A binder for this site on a MarR family winged helix-turn-helix transcriptional regulator from Alphaproteobacteria faced a mixed chemical problem. The largely helical surface combined aromatic and aliphatic side chains, which favor burial, with many arginines, whose charges are costly to remove from water without a partner. Variants of a 94-residue minibinder were ranked against this surface, each made from and compared with the best design so far, termed the incumbent. None was produced or assayed, and all structures and binding effects were computed.

Target sequence: MVSKTPPDKGASAGQDDAPTRGQPRFGGFPIEDATRHLSNFYAGAQPDARSVAYFRTTRALVVAARRWRKLANDKVRSVGQSMARWETMYLLACARDDLSQRELARLIGVEGPTMVQMLNALERDGLIVRSQSQVDRRVVHNRITEKGREATRDIMAITNELRADILQDIPPEKLAIALEVLEQIHARLDDYC

Starting binder sequence: SKTIFLLMMLDDILAIYDKLDRLMEMDGPDKKTAKELHEKIIKFLQALIHLMKKYFGKEYPEEIKEFEELFEKAKKNPKYLEEILDKISKFLEQ

Predicted structure:
Amino acid sequence: MVSKTPPDKGASAGQDDAPTRGQPRFGGFPIEDATRHLSNFYAGAQPDARSVAYFRTTRALVVAARRWRKLANDKVRSVGQSMARWETMYLLACARDDLSQRELARLIGVEGPTMVQMLNALERDGLIVRSQSQVDRRVVHNRITEKGREATRDIMAITNELRADILQDIPPEKLAIALEVLEQIHARLDDYC
Amino acid sequence: SKTIFLLMMLDDILAIYDKLDRLMEMDGPDKKTAKELHEKIIKFLQALIHLMKKYFGKEYPEEIKEFEELFEKAKKNPKYLEEILDKISKFLEQ
């Protein structure tokens, strides 16, 4: 969640209270208190149509991204790959220097042991080479092989076909407008990083 | 308007689910982390369904019953998480 932050989340009335007996909790509150808390957090917010449209727009962005990745991963898994394997190989292919497992885990957003298991699997398949750093023996460097570069291109061919299938019936003018909007949103979000 | 608040709760749950989904894309995902994410999702989903039953149980009893049945399956097997989250999303978006 890049954003977590609904801004001011910490400033809301999200104080912990002792739970009411028998009620489930949400974020440290009894559920009845969670409803009041959410109303207070968004109390200046909405019901107007503009605010609803903004909420629906950001929500649609997140849902579409999640569904795209799920569908792409399902398609790529049918040929023995995954979007996570592609992401790992793509980062290695774009890097000027070999990447350590710690750097990869950070960039991908997974825990170190999970990253190690992925890297071991990629090495087993001949898609990367792993070597111990001569400077710090705790550091293992990873480098993509030519077989790995070929696998990355094959995955991209599959996902490009899927993009065409999903997008082909959308008028190019609407796609251009959508892209402009997404780029503007992205630029504004970068201001918060 | 009450639907917007429920969608906000759902979106918080979906953020956790996205972490679990990304983890499960990995070869050999950390099972302890996956279990922790699953349990967190179930805890928040229980809260969401409780509120949905309170707000919609009289008007939409069959839909709420279906969500409760899928929830019991999702507690035991994370494979049902995508199904229940998608169905709740469609229900709240109508």
């Amino acid at each position: 969640m890049v954003s977590k932050t609904p801004p001011d989340k910490g400033a809301s009335a999200g104080q912990d209270d002792a739970p009411t007996r028998g009620q489930p909790r949400f974020g440290g509150f009894p559920i009845e208190d969670a409803t009041r808390h959410l109303s207070n957090f968004y109390a200046g917010a909405q019901p107007d149509a503009r605010s609803v449209a903004y909420f629906r727009t950001t929500r649609a962005l997140v849902v579409a991204a999640r569904r795209w990745r799920k569908l792409a991963n399902d398609k790529v898994r049918s040929v023995g790959q995954s979007m996570a394997r592609w992401e790992t190989m793509y980062l290695l292919a774009c890097a000027r220097d070999d990447l350590s497992q710690r750097e990869l885990a950070r960039l991908i957003g997974v825990e170190g042991p999970t990253m190690v298991q992925m890297l071991n699997a990629l090495e087993r398949d001949g898609l990367i080479v792993r070597s111990q750093s001569q400077v710090d023996r705790r550091v293992v460097h990873n480098r993509i092989t030519e077989k790995g570069r070929e696998a990355t291109r094959d995955i991209m061919a599959i996902t490009n076909e899927l993009r065409a299938d999903i997008l082909q019936d959308i008028p190019p003018e609407k796609l251009a407008i959508a892209l402009e909007v997404l780029e503007q949103i992205h630029a504004r979000l970068d201001d918060y990083c | 308007s009450k639907t917007i608040f429920l969608l906000m709760m759902l979106d918080d749950i979906l953020a956790i689910y996205d972490k679990l989904d990304r983890l499960m894309e990995m070869d050999g995902p950390d099972k302890k982390t996956a279990k922790e994410l699953h349990e967190k999702i179930i805890k928040f989903l229980q809260a969401l369904i409780h509120l949905m039953k309170k707000y919609f149980g009289k008007e939409y009893p069959e839909e709420i019953k279906e969500f409760e049945e899928l929830f019991e399956k999702a507690k035991k097997n994370p494979k049902y998480l995508e199904e229940i989250l998608d169905k709740i999303s469609k229900f709240l978006e109508q």

In step 1, adding A15L and R22K to the binder was predicted to leave binding about the same. Both lay in helix 1, where position 15 had no steady target contact as either alanine or leucine. Lysine at position 22 kept the hydrogen bond to the backbone of target I108 and stayed near the like charge of target R69. It lost the arginine's salt bridge to target E87 and rested against V110 instead of R69. The starting design remained the incumbent.

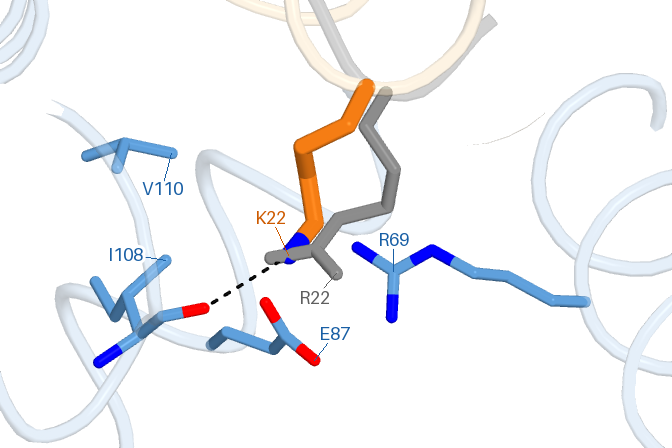
R22K is shown with target R69, E87, I108 and V110, with the old side chain in gray, the new one in orange and target residues in blue. Only one of the repeated predictions is pictured each time, with dashes for its possible hydrogen bonds; only those that persist from model to model count as bonds in the text.

For E25L and L51V in step 2, the computed result was far weaker binding. Binder E25, at the end of helix 1, had formed a salt bridge with target R69, lain against N73 and made backbone-mediated hydrogen bonds with R77, S82 and A84. Binder L51, in helix 2, had touched target I31. The variant could not be placed on the target with confidence and was dropped. Loss of the glutamate's polar network was a plausible cause, although the smaller valine may also have contributed.

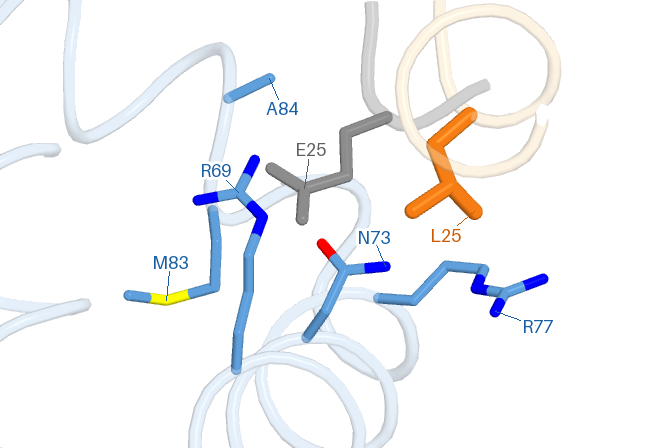
E25L is shown with target R69, N73, R77, M83 and A84.

Set against the incumbent, D27M in step 3 ranked worse in predicted binding. This loop aspartate had paired with target R85 and lain against M118 and A121. Methionine met target T114 instead, the binder shifted, and the backbone of binder M24 lost its hydrogen bond to target R77. New packing between binder M26 and target A84 apparently could not make up for the lost polar interactions, and D27 was retained.

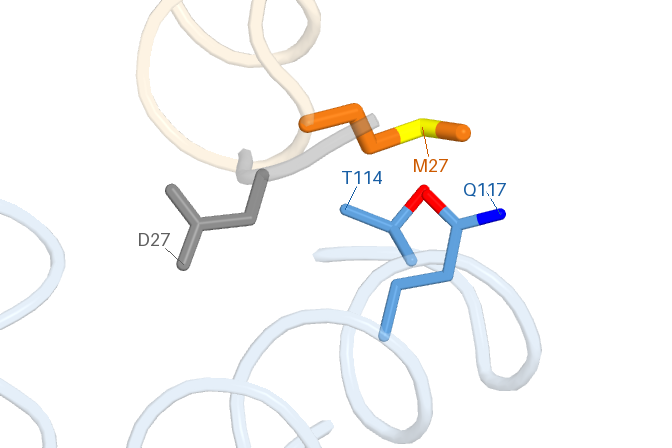
D27M is shown with target T114 and Q117, with the old binder superimposed on the new pose.

In step 4, L51M probably made little difference to modelled binding. The binder shifted, and this helix 2 side chain exchanged contact with target I31 for contact with T35. One packing interaction seemed to substitute for the other, and the mutation was not carried forward.

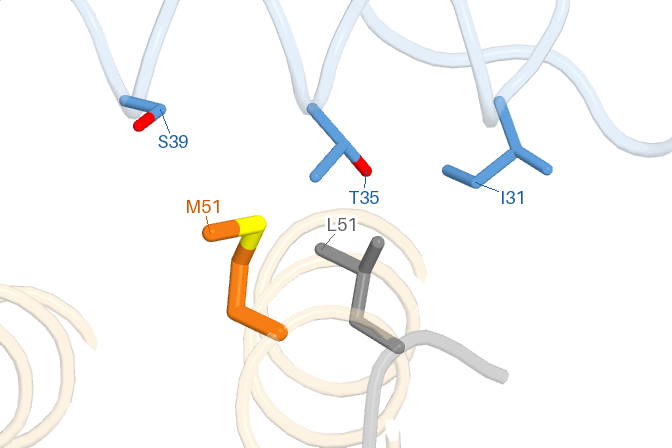
L51M is shown with target I31, T35 and S39.

Introducing F5M in step 5 was expected to make binding tighter. Near the start of helix 1, phenylalanine had touched only target Y42, whereas methionine lay against S39, Y42, A43 and Q46 in a shifted pose. The backbone of binder S1 gained a hydrogen bond to target Q46, while binder I4 and M8 reached target P47 and A45, respectively. Replacing the rigid ring with an aliphatic chain may have let this end of the helix settle more closely. The variant became the incumbent.

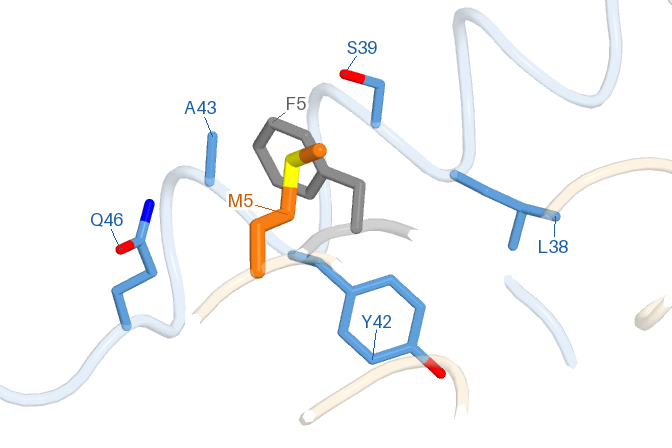
F5M is shown with target L38, S39, Y42, A43 and Q46.

Computation for S1D in step 6 gave weaker binding. The binder's first residue lost its backbone hydrogen bond to target Q46, and aspartate found no lasting partner. A backbone hydrogen bond appeared between binder E25 and target S82, but apparently did not offset the release of the terminus. S1 was retained.

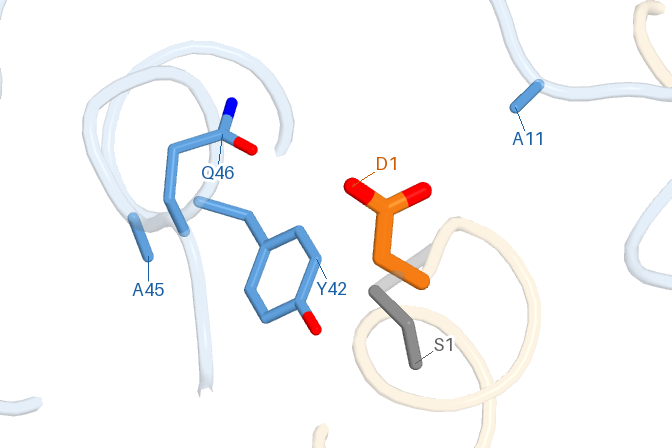
S1D is shown with target A11, Y42, A45 and Q46.

Relative to the incumbent, D12I in step 7 was predicted to bind far worse. The helix 1 aspartate had both hydrogen-bonded to and rested against target Y42. Isoleucine, whose side chain cannot form hydrogen bonds, contacted target F26 instead, and the pose changed. Binder M5 moved from target S39 toward T35 and L38, while binder S1 and I4 lost target Q46 and P47, respectively. The aspartate, which was kept, thus appeared to hold the helix in register.

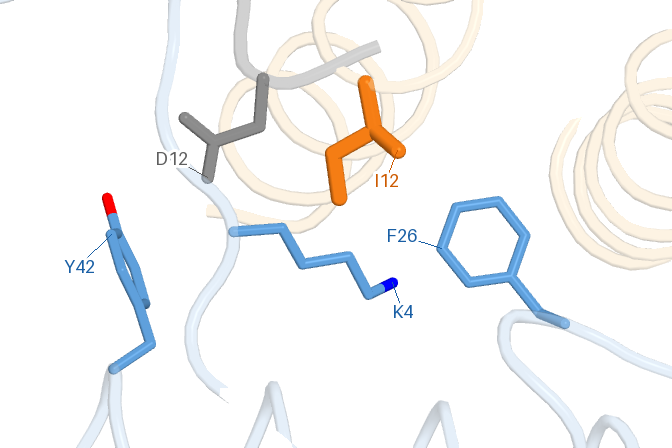
D12I is shown with target K4, F26 and Y42.

In step 8, K43F and S89D together probably improved binding, according to the predictions. In helix 2, lysine had touched target F26, whereas phenylalanine made no steady contact in this model. In helix 4, aspartate replaced the serine's hydrogen bond to target R59 with a salt bridge. Binder E93 also gained a salt bridge to target R56, and the backbone of binder E25 bonded to target S82. Better charge matching was a reasonable explanation, but neither mutation was examined alone. Both entered the incumbent.

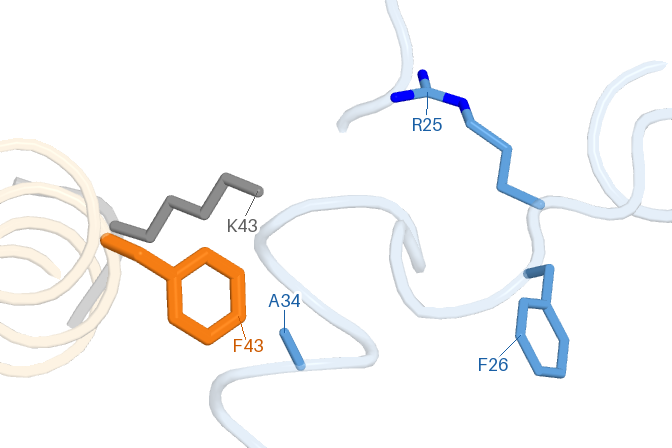
K43F is shown with target R25, F26 and A34.

For I4Q and M26E in step 9, computed binding was far weaker. Glutamine in helix 1 preserved the isoleucine's contacts with target P47 and F55, although it brought a polar amide to those nonpolar residues. The loop methionine had nestled among target V110, T114, M115 and M118, of which glutamate kept only T114. Binder E25 also lost its hydrogen bonds to target S82 and A84, and binder M5 lost target Q46. A charge in a largely hydrophobic patch seemed the likelier liability, but the effects were not separated, and both mutations were dropped.

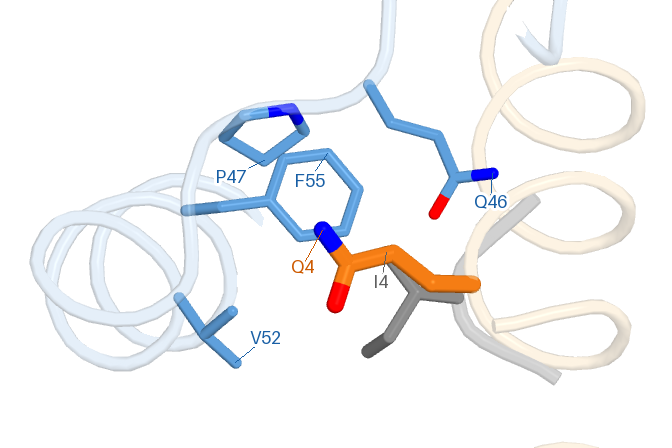
I4Q is shown with target Q46, P47, V52 and F55.

Compared with the incumbent, M5Y in step 10 ranked worse in modelled binding. Tyrosine kept contact with target S39 and Y42 but not A43 or Q46, and binder S1 lost its hydrogen bond to target Q46. Together with the earlier phenylalanine, this suggested that an aromatic ring fitted poorly here. Methionine stayed.

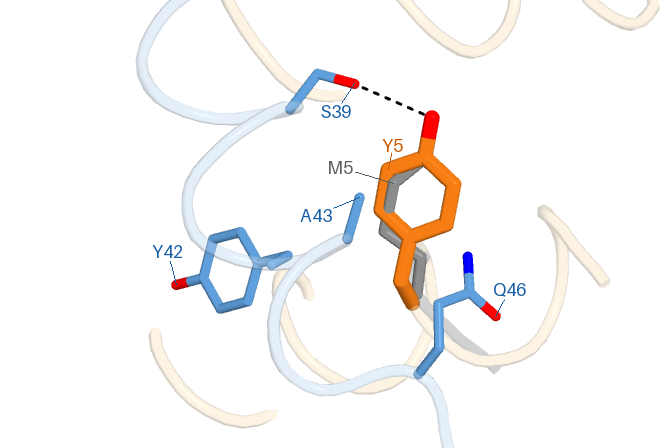
M5Y is shown with target S39, Y42, A43 and Q46.

In step 11, Y17A probably strengthened binding, as modelled. The helix 1 tyrosine had only grazed target K70, and alanine scarcely reached R66, so direct contacts explained little. Nearby, binder D21 gained a salt bridge to target R66, and binder E82 switched its salt bridge from target K70 to R66. Removing the bulky ring may have given these charged side chains room to rearrange. The variant became the incumbent.

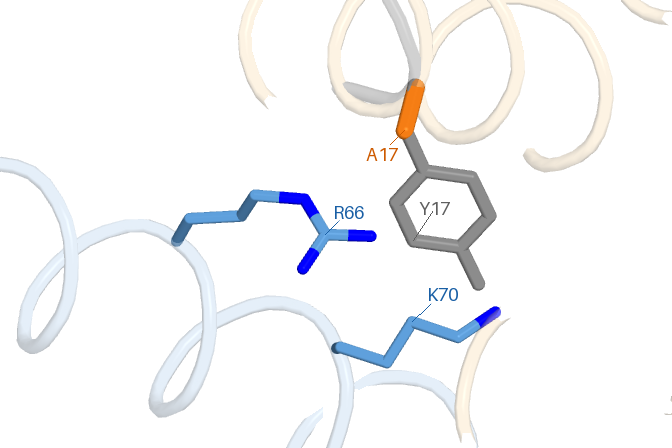
Y17A is shown with target R66 and K70.

Placing M5L in the binder in step 12 was expected to leave binding essentially unchanged. Leucine maintained the packing against target S39, Y42 and A43 but did not reach Q46. That contact therefore seemed dispensable, and aliphatic character appeared to matter more than methionine itself. The incumbent was kept.

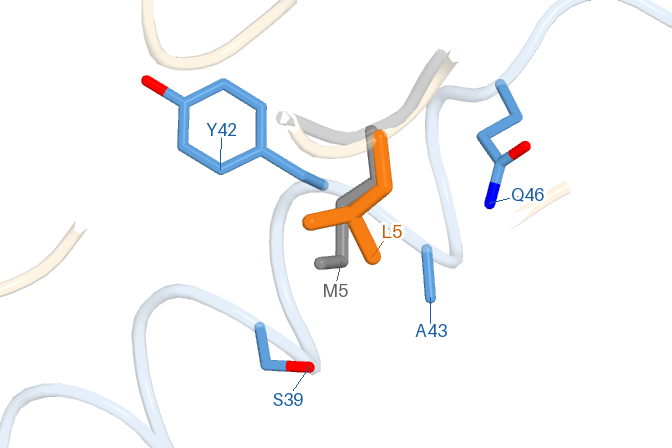
M5L is shown with target S39, Y42, A43 and Q46.

Computed binding for F43Y in step 13 was about the same. In the model of the current incumbent, this helix 2 phenylalanine lay against target F26. Tyrosine kept that contact, hydrogen-bonded to the same residue's backbone and touched target P6. The added interactions brought no evident benefit, perhaps because they involved mobile parts of the target, and F43 stayed.

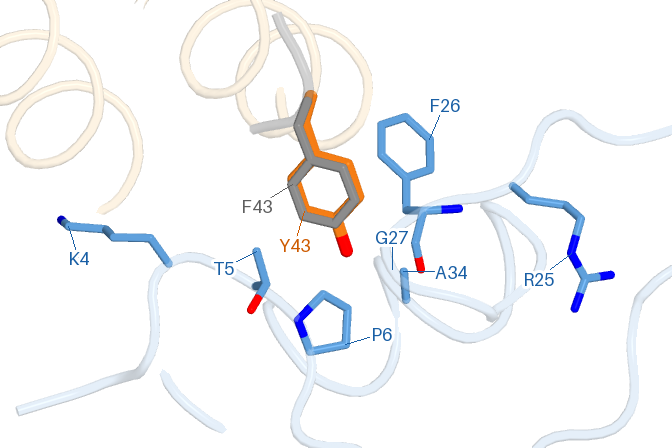
F43Y is shown with target residues including P6, R25, F26 and A34.

Against the incumbent, A47V in step 14 ranked as roughly equivalent in predicted binding. The helix 2 alanine had only brushed target F26, T35 and L38. Valine made fuller contact with target T35 and L38, and binder F43 reached target A34. The contacts did not explain why this extra packing went unrewarded. Alanine was retained.

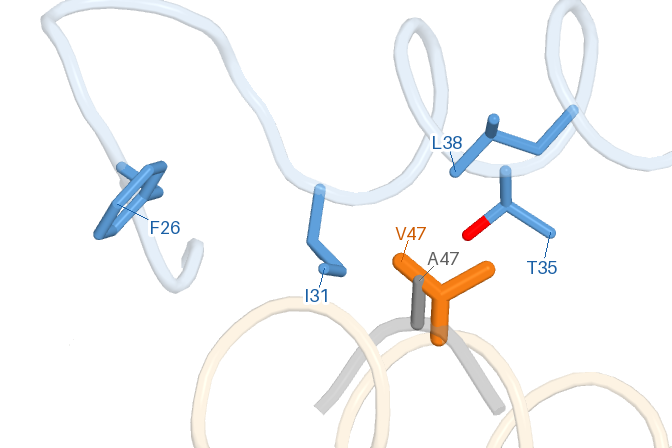
A47V is shown with target F26, I31, T35 and L38.

In step 15, D18T and E82T probably had little joint effect on predicted binding. In helix 1, the aspartate's packing against target R66 gave way to a hydrogen bond from threonine. In helix 4, threonine kept the glutamate's contact with target K70 but lost its salt bridge to R66. The changes may have offset each other, or that bridge may have contributed little. Neither was adopted.

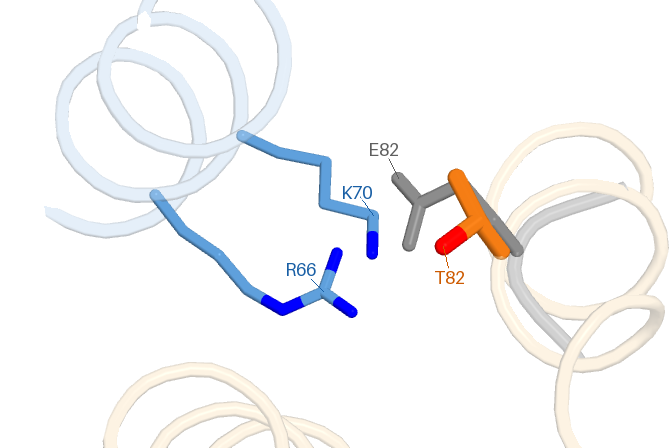
E82T is shown with target R66 and K70.

The best design overall was the incumbent from step 11, which carried F5M, Y17A, K43F and S89D and ranked far above the starting design in predicted binding. Its interface was modelled with confidence.

Final binder sequence: SKTIMLLMMLDDILAIADKLDRLMEMDGPDKKTAKELHEKIIFFLQALIHLMKKYFGKEYPEEIKEFEELFEKAKKNPKYLEEILDKIDKFLEQ

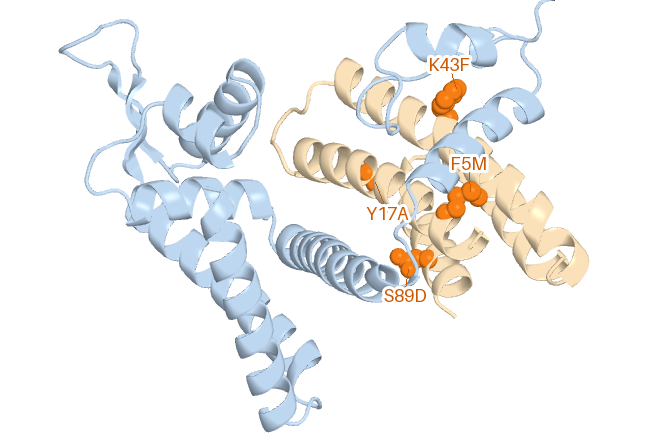
The whole final complex is shown with the target in pale blue, the binder in pale orange and the side chains that differ from the start as orange spheres.

Taken together, the predictions favored a binder whose first helix presented nonpolar side chains at positions 4, 5, 7, 8 and 9 to the region around target Y42 and F55. Methionine or leucine suited binder position 5, supported by serine at position 1 and a hydrogen-bonding aspartate at position 12. At the other end of that helix, the preferred designs placed binder M26 in the patch around target M115 and M118, flanked by binder E25 and D27 paired with target R69 and R85. Acidic binder residues at positions 11, 21, 89 and 93 faced target R56, R59, R66 and K70, and alanine was favored over tyrosine at binder position 17.

The predictions disfavored aromatic rings at binder position 5, aspartate at position 1 and hydrophobic replacement of D12 or D27. Paired mutations also cautioned, less specifically, against leucine at 25 with valine at 51, and against polar side chains at 4 and 26. Conservative single changes at binder positions 43, 47 and 51 were tolerated, but added contacts along helix 2 did not by themselves improve predicted binding.